# Editing an antibody Fv against a helix-turn-helix protein

The binder covered a largely helical surface of an HTH domain-containing protein from Perlabentimonas gracilis: one face of the N-terminal helix, and two later helices with the short loop that joins them. Every structure and outcome here came from computation, not from experiment.

Target sequence: MILKVKDQLETLHQQIENASTGTPAQLAQRLGVTARTVRNYISQLVKLGAPVEYSRSSQTYYYKHPVALRFTFEPLNTSAQETNGGGKSLSVSRIGGGV

Starting Fv: VH: QVQLQQPGTDLVKPGASVKLSCKASGYTFTDYRMHWVKQRPGQGLEWIGNIDPEDDNINQNEKFKNKATLTVDKSSSTAYMHLSSLTSEDSAVYYCAILTPPLDYWGQGTTLTVSS VL: DIVMTQSQKFMSTSVGDRVSVTCKASQNIDDHLAWYQQKPGQSPKALIYSASYRASGVPDRFTGSGSGTDFTLTISDVQSEDLTEYFCEQNYSTVITFGGGTKLEIK

Predicted complex (target, then binder):
């Protein structure tokens, strides 16, 4: 079976949301990935619009404001009138088959 | 599919050294740390350490600092653990593993017997 | 090193019962705790990570709880294949440590 990046990103999201990642080195250890993979995962979240920051005093990645990470199919041309009352959702919307 | 292939057994004499191998397939070898775990017969699991196959960074249990040396060969997608100055206390099953929540993959383990 | 203690080395139970395996950390590890199952002659397999999240493919009867220093693996509706050994593991530290193990046996 191919290792699933989606599941890894969801795990990373949980730890950032809880402000419990540790330093980048501790995070790599906790996720069982290489340092390069940690950097790639953080970069991918940032590209998706995640407000990821690193706190040196708390030694953790965290979100500047609440966000949700969702991997869903959404209808095209959806008018986004719903907001999460000050929170943001991170979404990946795609048309096509899975991998 | 992800596979971690380990030799089934190895028999060595006290005072010798051995290099245990773990050949990985079915994933990008340099994306994940390789863990090594010791289990003596009828006993619990003991983490030896892991290695980042991209930059060779090692995290290791201090108990094994002078016993185990972890290396990788990127070109063959193979991890190695060198055990030195073998004694009967080193007789155990040695697992390699990818421990990357929510997933884990384990080799079948190498049974090392150190016998005089 | 962070010491992980499973105070009960053996526990007796019956098929269909509910049983809880406990694990105590020597210091706060937040939720950085996993549970592993190991059947005789087999490699270990992760059941729970981050204290309460099931690993891929793990049946719903396995649940994890706790944070800080006290953690519990609960098995509801115990099956015959569950009568084996369980280890807790922390990865709060860069030095990973396992608990000593708890063997579930037929009552």
């Amino acid at each position: 079976m191919i290792l699933k990046v989606k599941d890894q990103l969801e795990t990373l999201h949980q730890q950032i949301e809880n402000a419990s990642t540790g330093t980048p080195a501790q995070l790599a250890q906790r996720l069982g990935v290489t340092a390069r993979t940690v950097r790639n995962y953080i970069s991918q979240l940032v590209k998706l619009g995640a407000p990821v920051e690193y706190s040196r005093s708390s030694q953790t990645y965290y979100y500047k404001h609440p966000v949700a990470l969702r991997f869903t199919f959404e209808p095209l041309n959806t008018s986004a009138q719903e907001t999460n009352g000050g929170g943001k959702s991170l979404s990946v919307s795609r048309i096509g088959g899975g991998v | 599919q992800v596979q971690l292939q380990q030799p089934g057994t190895d028999l060595v004499k006290p005072g010798a050294s051995v290099k245990l191998s773990c050949k990985a397939s079915g994933y990008t070898f340099t994306d994940y740390r390789m863990h090594w775990v010791k289990q003596r017969p009828g006993q619990g699991l003991e983490w030896i350490g892991n290695i980042d196959p991209e930059d060779d960074n090692i995290n290791q249990n201090e108990k094994f600092k002078n016993k185990a040396t972890l290396t990788v060969d990127k070109s063959s997608s193979t991890a190695y653990m060198h055990l030195s100055s073998l004694t009967s206390e080193d007789s155990a099953v040695y697992y390699c593993a990818i421990l990357t929540p929510p997933l884990d993959y384990w080799g079948q383990g190498t049974t090392l017997t150190v016998s005089s | 090193d962070i010491v992980m203690t499973q105070s009960q080395k053996f526990m007796s139970t019956s098929v269909g019962d509910r049983v809880s395996v406990t694990c105590k950390a020597s210091q706060n590890i937040d939720d950085h705790l996993a549970w592993y199952q190991q059947k005789p002659g087999q490699s270990p397999k992760a059941l729970i990570y981050s204290a309460s999240y099931r690993a891929s493919g793990v049946p719903d009867r396995f649940t994890g709880s706790g944070s800080g220093t006290d953690f519990t693996l609960t098995i509801s509706d115990v099956q015959s294949e569950d009568l084996t050994e369980y280890f807790c593991e922390q990865n709060y530290s860069t030095v990973i440590t396992f608990g000593g193990g708890t063997k579930l046996e037929i009552k």

Binder residues carry H: (heavy chain) or L: (light chain), and target residues have no prefix. Numbering is sequential along each chain. Each variant was built on, and compared with, the current lead, which was initially the starting Fv.

## Variant 1

The combination of H:p.Asp31Ser, H:p.Asp52Gly, H:p.Pro53Val and H:p.Pro101Leu was strongly disfavored by the calculation. In CDR-H1, H:Asp31 had formed a salt bridge with Arg36 and backbone hydrogen bonds to Thr34 and Thr37, whereas serine only grazed Gly32 and Val33. Both edited CDR-H2 positions let go of Thr34. In CDR-H3, H:Leu101 lay against Thr11 and Arg30 but lacked proline's backbone hydrogen bond to Gln8. The loosened hold around Thr34 probably contributed.

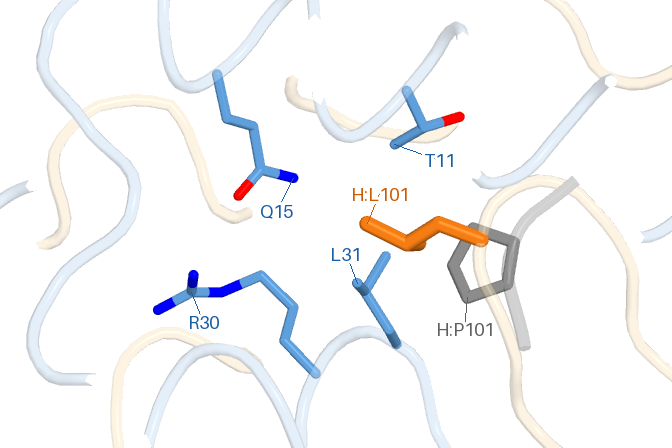
H:p.Pro101Leu with Thr11, Gln15, Arg30 and Leu31, showing the old side chain in gray, the new one in orange and target residues in blue. Only one of the repeated predictions is pictured each time, with dashes for its possible hydrogen bonds; the text goes by what most predictions agree on, which may be fewer bonds.

## Variant 2

With H:p.Asp55Gln and H:p.Leu99Val, the modelled interaction became much weaker. H:Gln55 in CDR-H2 traded a glancing contact with Ala35 for a hydrogen bond to Gln26, while the shorter H:Val99 in CDR-H3 no longer brushed Leu31 and Gly32. The binder also adopted a different pose, so these local changes may not explain the result.

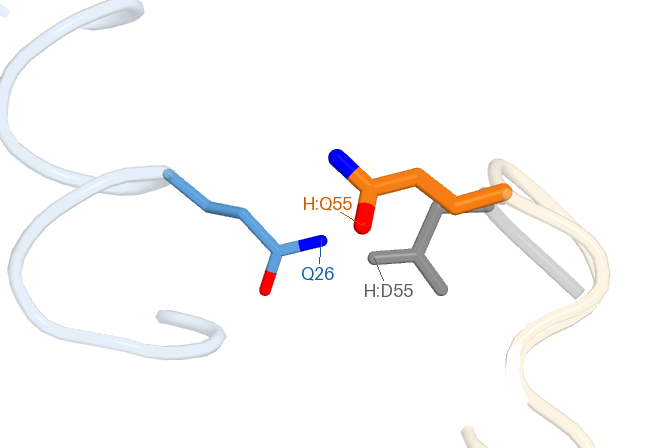
H:p.Asp55Gln beside Gln26, with the old binder superimposed on the new pose.

## Variant 3

Pairing H:p.Pro101Ala with L:p.Tyr49Met was predicted to be highly deleterious. No reliable binding arrangement emerged, leaving only the old contacts to interpret. H:Pro101 had rested against Leu31 and bonded to Gln8 through its backbone, and the framework residue L:Tyr49 had skimmed Thr11 and Gln14. Removing the proline ring may have loosened CDR-H3.

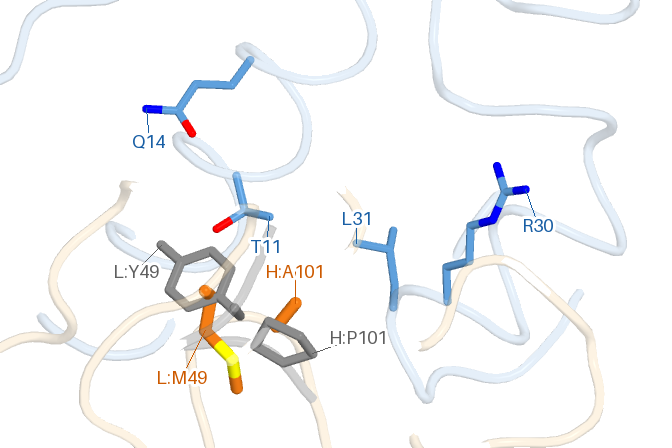
H:p.Pro101Ala and L:p.Tyr49Met with Thr11, Gln14, Arg30 and Leu31.

## Variant 4

The calculation disfavored H:p.Asn50Gln with H:p.Pro101Val. Glutamine, one methylene longer, lost the hydrogen bond that H:Asn50 in CDR-H2 had made to Gln29. H:Val101 made only light contact with Arg30 and Leu31, and neighboring H:Thr100 lost its hydrogen bonds to the Gln8 side chain and Leu31 backbone. Leucine, alanine and valine had all fared poorly here, suggesting a need for proline's rigidity, though none was tested alone.

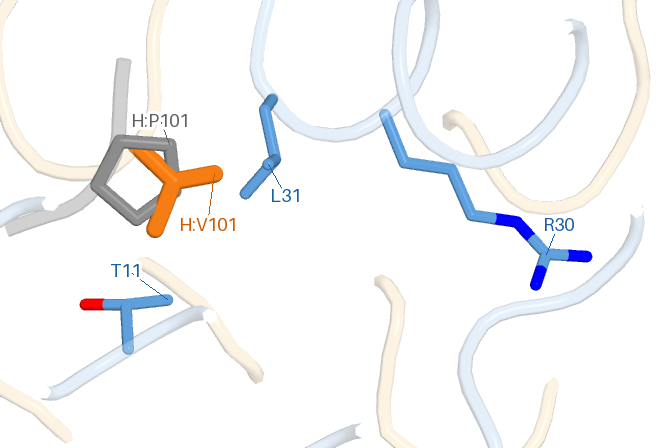
H:p.Pro101Val with Thr11, Arg30 and Leu31.

## Variant 5

H:p.Asn59Tyr, H:p.Leu103Tyr, L:p.Tyr53Phe and L:p.Ser56Arg together made the modelled interaction stronger. In CDR-L2, L:Arg56 formed a salt bridge with Asp7, which serine had only grazed, and L:Phe53 kept the contact with Gln14 without a hydroxyl. In CDR-H3, H:Tyr103 lay against Lys4 and hydrogen-bonded to Asp7, where leucine had just brushed the helix. H:Tyr59 in CDR-H2 replaced a hydrogen bond to Gln29 with packing, while H:Arg33 gained a bond to that glutamine.

Better engagement of Asp7 was a plausible cause, although no edit was isolated. All four were carried forward in the current lead.

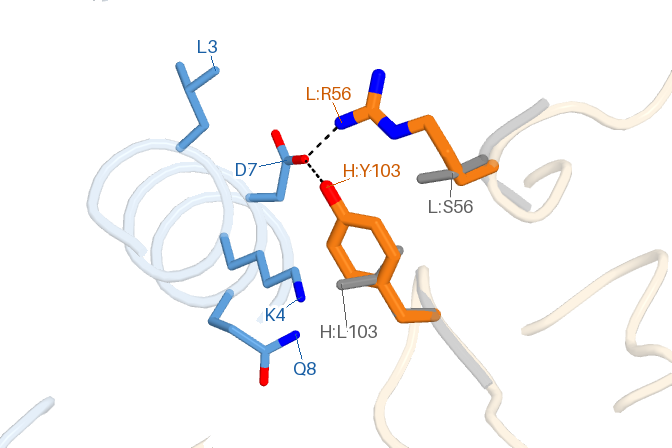
H:p.Leu103Tyr and L:p.Ser56Arg with Leu3, Lys4, Asp7 and Gln8.

## Variant 6

A much weaker modelled interaction followed H:p.Tyr103Lys and L:p.Tyr92Asp. H:Lys103 made no lasting contact, perhaps because nearby Lys4 offset any attraction to Asp7. In CDR-L3, L:Asp92 lost tyrosine's backbone hydrogen bond to Arg30, and L:Asn91 lost its bond to the Arg30 backbone. Placing an acid near this arginine yielded no salt bridge.

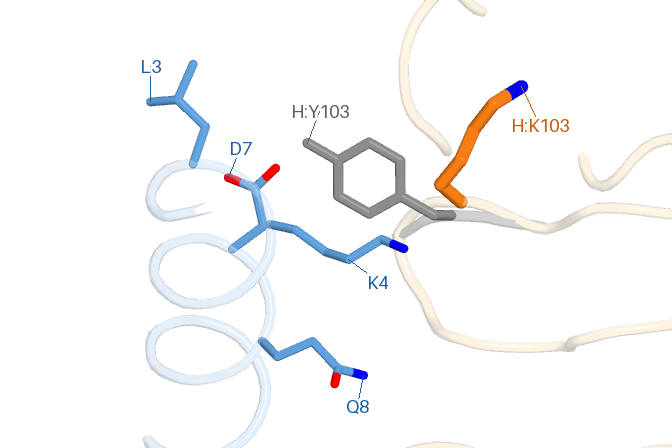
H:p.Tyr103Lys with Leu3, Lys4, Asp7 and Gln8.

## Variant 7

H:p.Glu54Lys with L:p.Asp31Gly was heavily disfavored by the calculation, which could not place the binder with confidence. H:Glu54 in CDR-H2 had lain against Thr34 and Arg36, so lysine there may have been repelled by the arginine. L:Asp31 in CDR-L1 had made no consistent contact, but glycine could have made its loop more flexible.

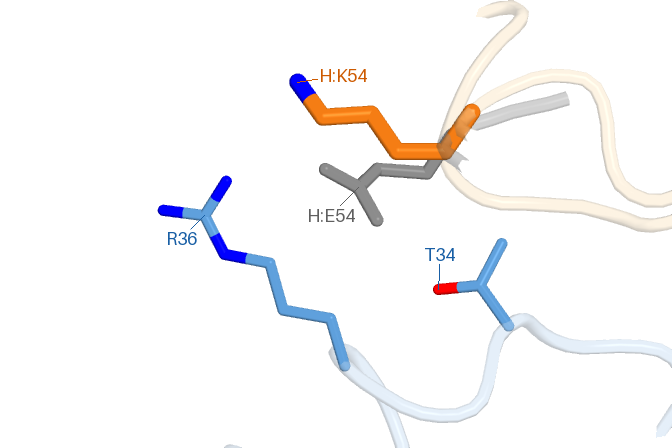
H:p.Glu54Lys with Thr34 and Arg36.

## Variant 8

The exchange of acids H:p.Asp31Glu and H:p.Glu54Asp was predicted to be neutral. H:Glu31 kept the backbone bonds to Thr34 and Thr37 but lost the salt bridge with Arg36, while H:Asp54 gained one and stayed against Thr34. Arg36 seemed to accept a partner from either loop. The current lead was retained.

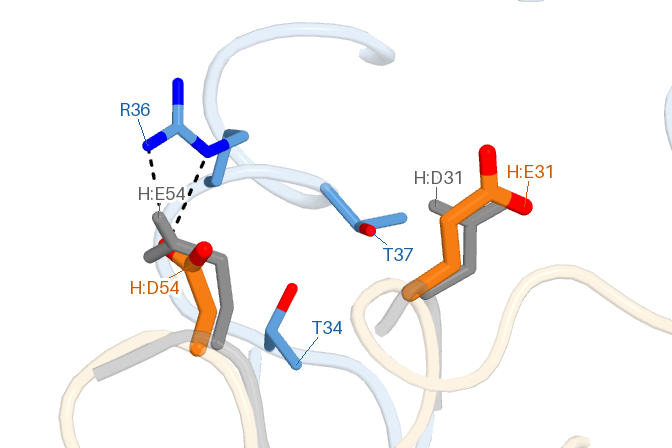
H:p.Asp31Glu and H:p.Glu54Asp with Thr34, Arg36 and Thr37.

## Variant 9

Introducing H:p.Asn50Leu and L:p.Tyr92Gln was predicted to be severely deleterious, and the modelled complex was uncertain. Leucine could not supply the side-chain hydrogen bond from H:Asn50 to Gln29. L:Tyr92 had bonded to Arg30 through its backbone, so any cost of losing its ring may have been indirect, through loop shape.

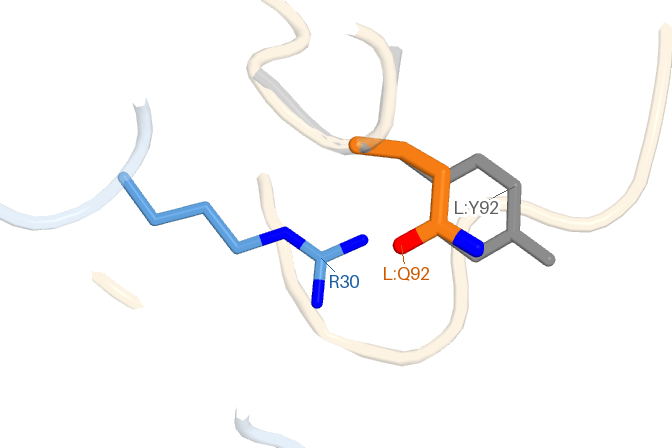
L:p.Tyr92Gln beside Arg30, with the variant superimposed on the earlier design's pose.

## Variant 10

The calculation strongly disfavored H:p.Asp31Lys combined with H:p.Asn50Leu, again giving no dependable structure. Lysine put a positive charge where H:Asp31 had paired with Arg36, and leucine once more removed a polar partner of Gln29. Either could have been responsible.

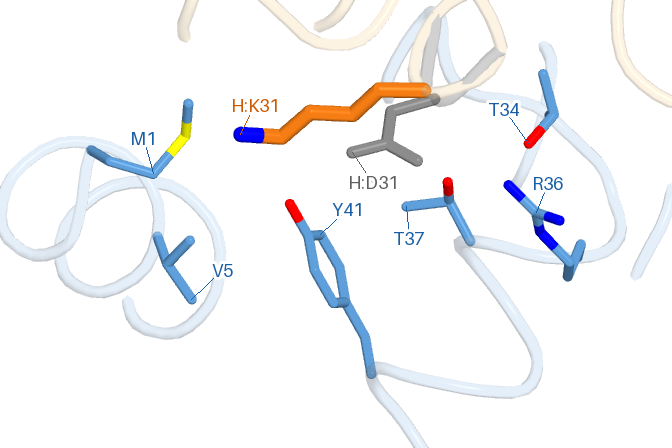
H:p.Asp31Lys with target residues including Thr34, Arg36 and Thr37, overlaid on the earlier design's pose.

## Variant 11

H:p.Asp31Ser, H:p.Asp52Val, H:p.Leu99Pro and L:p.Tyr92Trp left the modelled interaction far weaker, with the binder's position unresolved. The edits removed the acid that had paired with Arg36 and the aspartate that had bonded to the Ala35 backbone. Proline might also have distorted CDR-H3, and tryptophan might have crowded CDR-L3 beside Arg30.

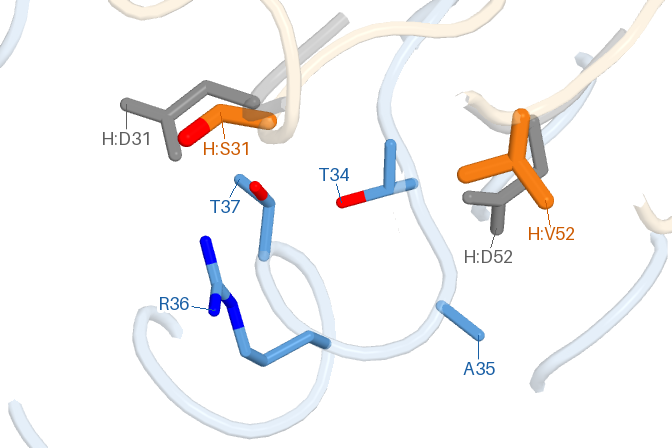
H:p.Asp31Ser and H:p.Asp52Val with Thr34, Ala35, Arg36 and Thr37, overlaid on the earlier design's pose.

## Variant 12

The set H:p.Tyr32His, L:p.Asp31Ser, L:p.Phe53Tyr and L:p.Arg56Ser was predicted to be deleterious. Restoring L:Ser56 removed the salt bridge with Asp7. In CDR-H1, the smaller H:His32 only skimmed Val33 and its surroundings, where tyrosine had sat firmly. These losses were the likelier causes, since L:Tyr53 still met Gln14 and light-chain position 31 remained out of contact.

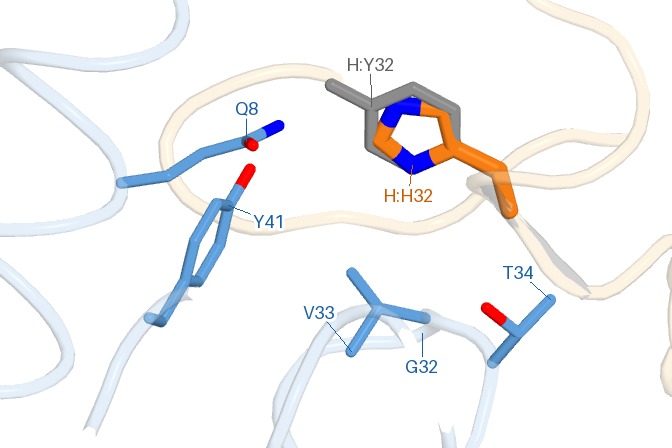
H:p.Tyr32His with Gln8, Gly32, Val33, Thr34 and Tyr41.

## Variant 13

H:p.Tyr103Ser together with L:p.Asn91Arg was favored by the calculation. In CDR-L3, L:Arg91 preserved asparagine's contacts with Arg30 and added a hydrogen bond to the Gln29 backbone. Carbonyls exposed at the end of a helix suit a long, positive donor, which may explain why arginine fitted beside another arginine.

H:Ser103 gave up tyrosine's contacts with Asp7 and only brushed Lys4. However, H:Tyr32 now met Lys4, and H:Thr100 bonded to it in place of Gln8 and Leu31. The two edits' contributions could not be separated, and both entered the current lead.

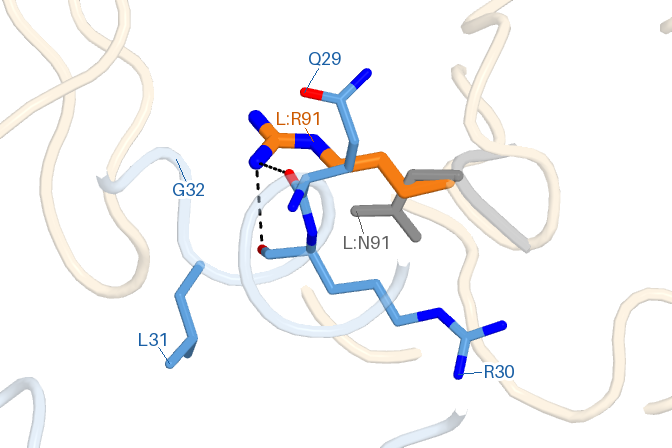
L:p.Asn91Arg with Gln29, Arg30, Leu31 and Gly32.

## Variant 14

Under H:p.Tyr32His and L:p.Arg91Asn, the modelled interaction weakened sharply, and no trustworthy complex was obtained. The edits removed the tyrosine that had lain against Lys4 and Val33, and the arginine that had reached the Gln29 backbone. Asparagine had served in earlier leads, so histidine, or the loss of both residues alongside H:Ser103, may have been the problem.

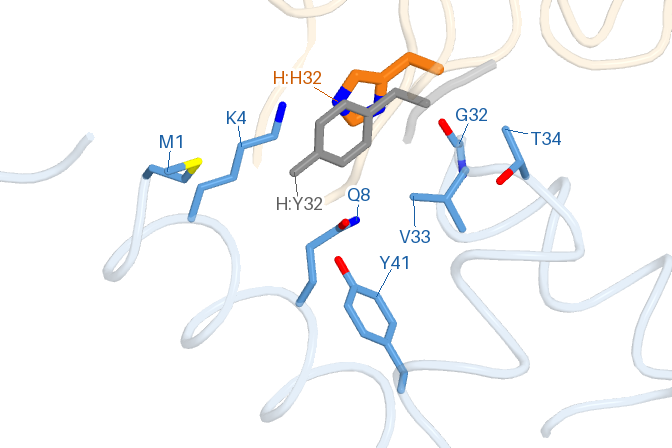
H:p.Tyr32His with target residues including Lys4, Gln8, Val33 and Thr34.

## Variant 15

H:p.Gly26Lys, H:p.Asp52Lys, H:p.Asp55Gln and H:p.Tyr105Leu were jointly predicted to be very deleterious, and the binder's placement was unreliable. H:Gly26, H:Asp55 and H:Tyr105 had made only marginal contacts, with Met1, Ala35 and Lys4 respectively. H:Asp52 had bonded to the Ala35 backbone at the start of a helix, where exposed amides suit a carboxylate. Lysine probably fitted poorly there, especially near Arg36.

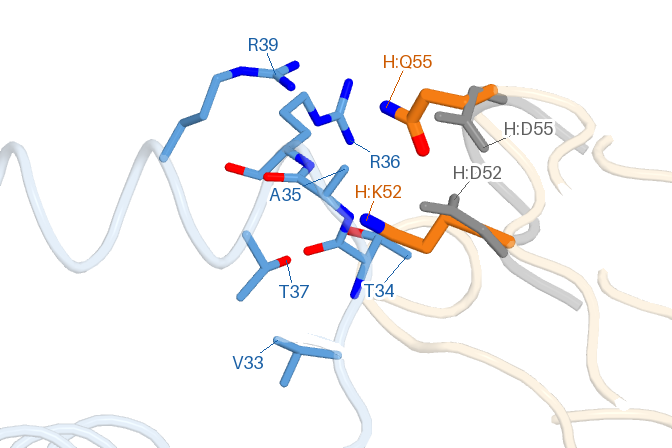
H:p.Asp52Lys and H:p.Asp55Gln with target residues including Thr34, Ala35, Arg36 and Arg39, overlaid on the earlier design's pose.

## The final design

Variant 13 was the best overall, with a confidently modelled interface and a predicted interaction far stronger than that of the starting Fv. Its net edits were H:p.Asn59Tyr, H:p.Leu103Ser, L:p.Tyr53Phe, L:p.Ser56Arg and L:p.Asn91Arg.

Final Fv: VH: QVQLQQPGTDLVKPGASVKLSCKASGYTFTDYRMHWVKQRPGQGLEWIGNIDPEDDNIYQNEKFKNKATLTVDKSSSTAYMHLSSLTSEDSAVYYCAILTPPSDYWGQGTTLTVSS VL: DIVMTQSQKFMSTSVGDRVSVTCKASQNIDDHLAWYQQKPGQSPKALIYSASFRARGVPDRFTGSGSGTDFTLTISDVQSEDLTEYFCEQRYSTVITFGGGTKLEIK

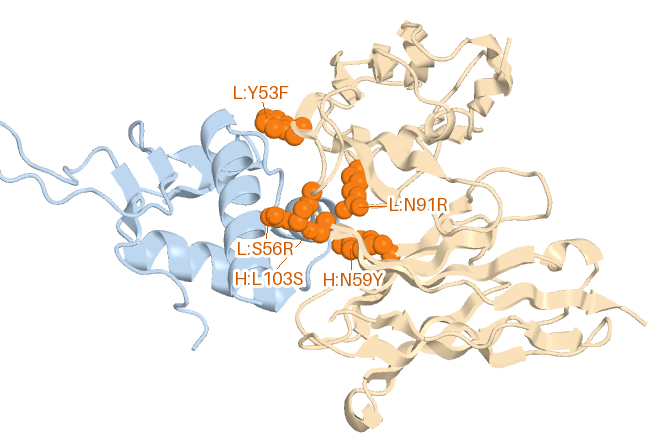
The whole final complex, with the target in pale blue, the binder in pale orange and side chains that differ from the start as orange spheres.

## What the predictions favor against this target

Because edits always came in groups, preferences at individual positions remain inferences. Around Thr34 to Thr37, the predictions favored acids at heavy-chain positions 31 and 54, and H:Asp52 against the Ala35 backbone. Exchanging the acids at 31 and 54 was tolerated, and the final model showed no salt bridge to Arg36, so local charge may matter more than a particular pairing.

Around Gln29 to Val33, they favored hydrogen-bonding side chains at H:Arg33, H:Asn50, L:His32 and L:Arg91, with tyrosines at H:Tyr32, H:Tyr59 and L:Tyr92. Along the N-terminal helix, they favored a positive L:Arg56 opposite Asp7, an aromatic ring against Gln14, and H:Thr100 beside a rigid H:Pro101. Position 103 of the heavy chain did not require a large side chain once L:Arg91 was present.

The calculations argued against lysine near Arg36, histidine in place of H:Tyr32, and replacing H:Asn50, H:Asp52, H:Pro101 or L:Tyr92.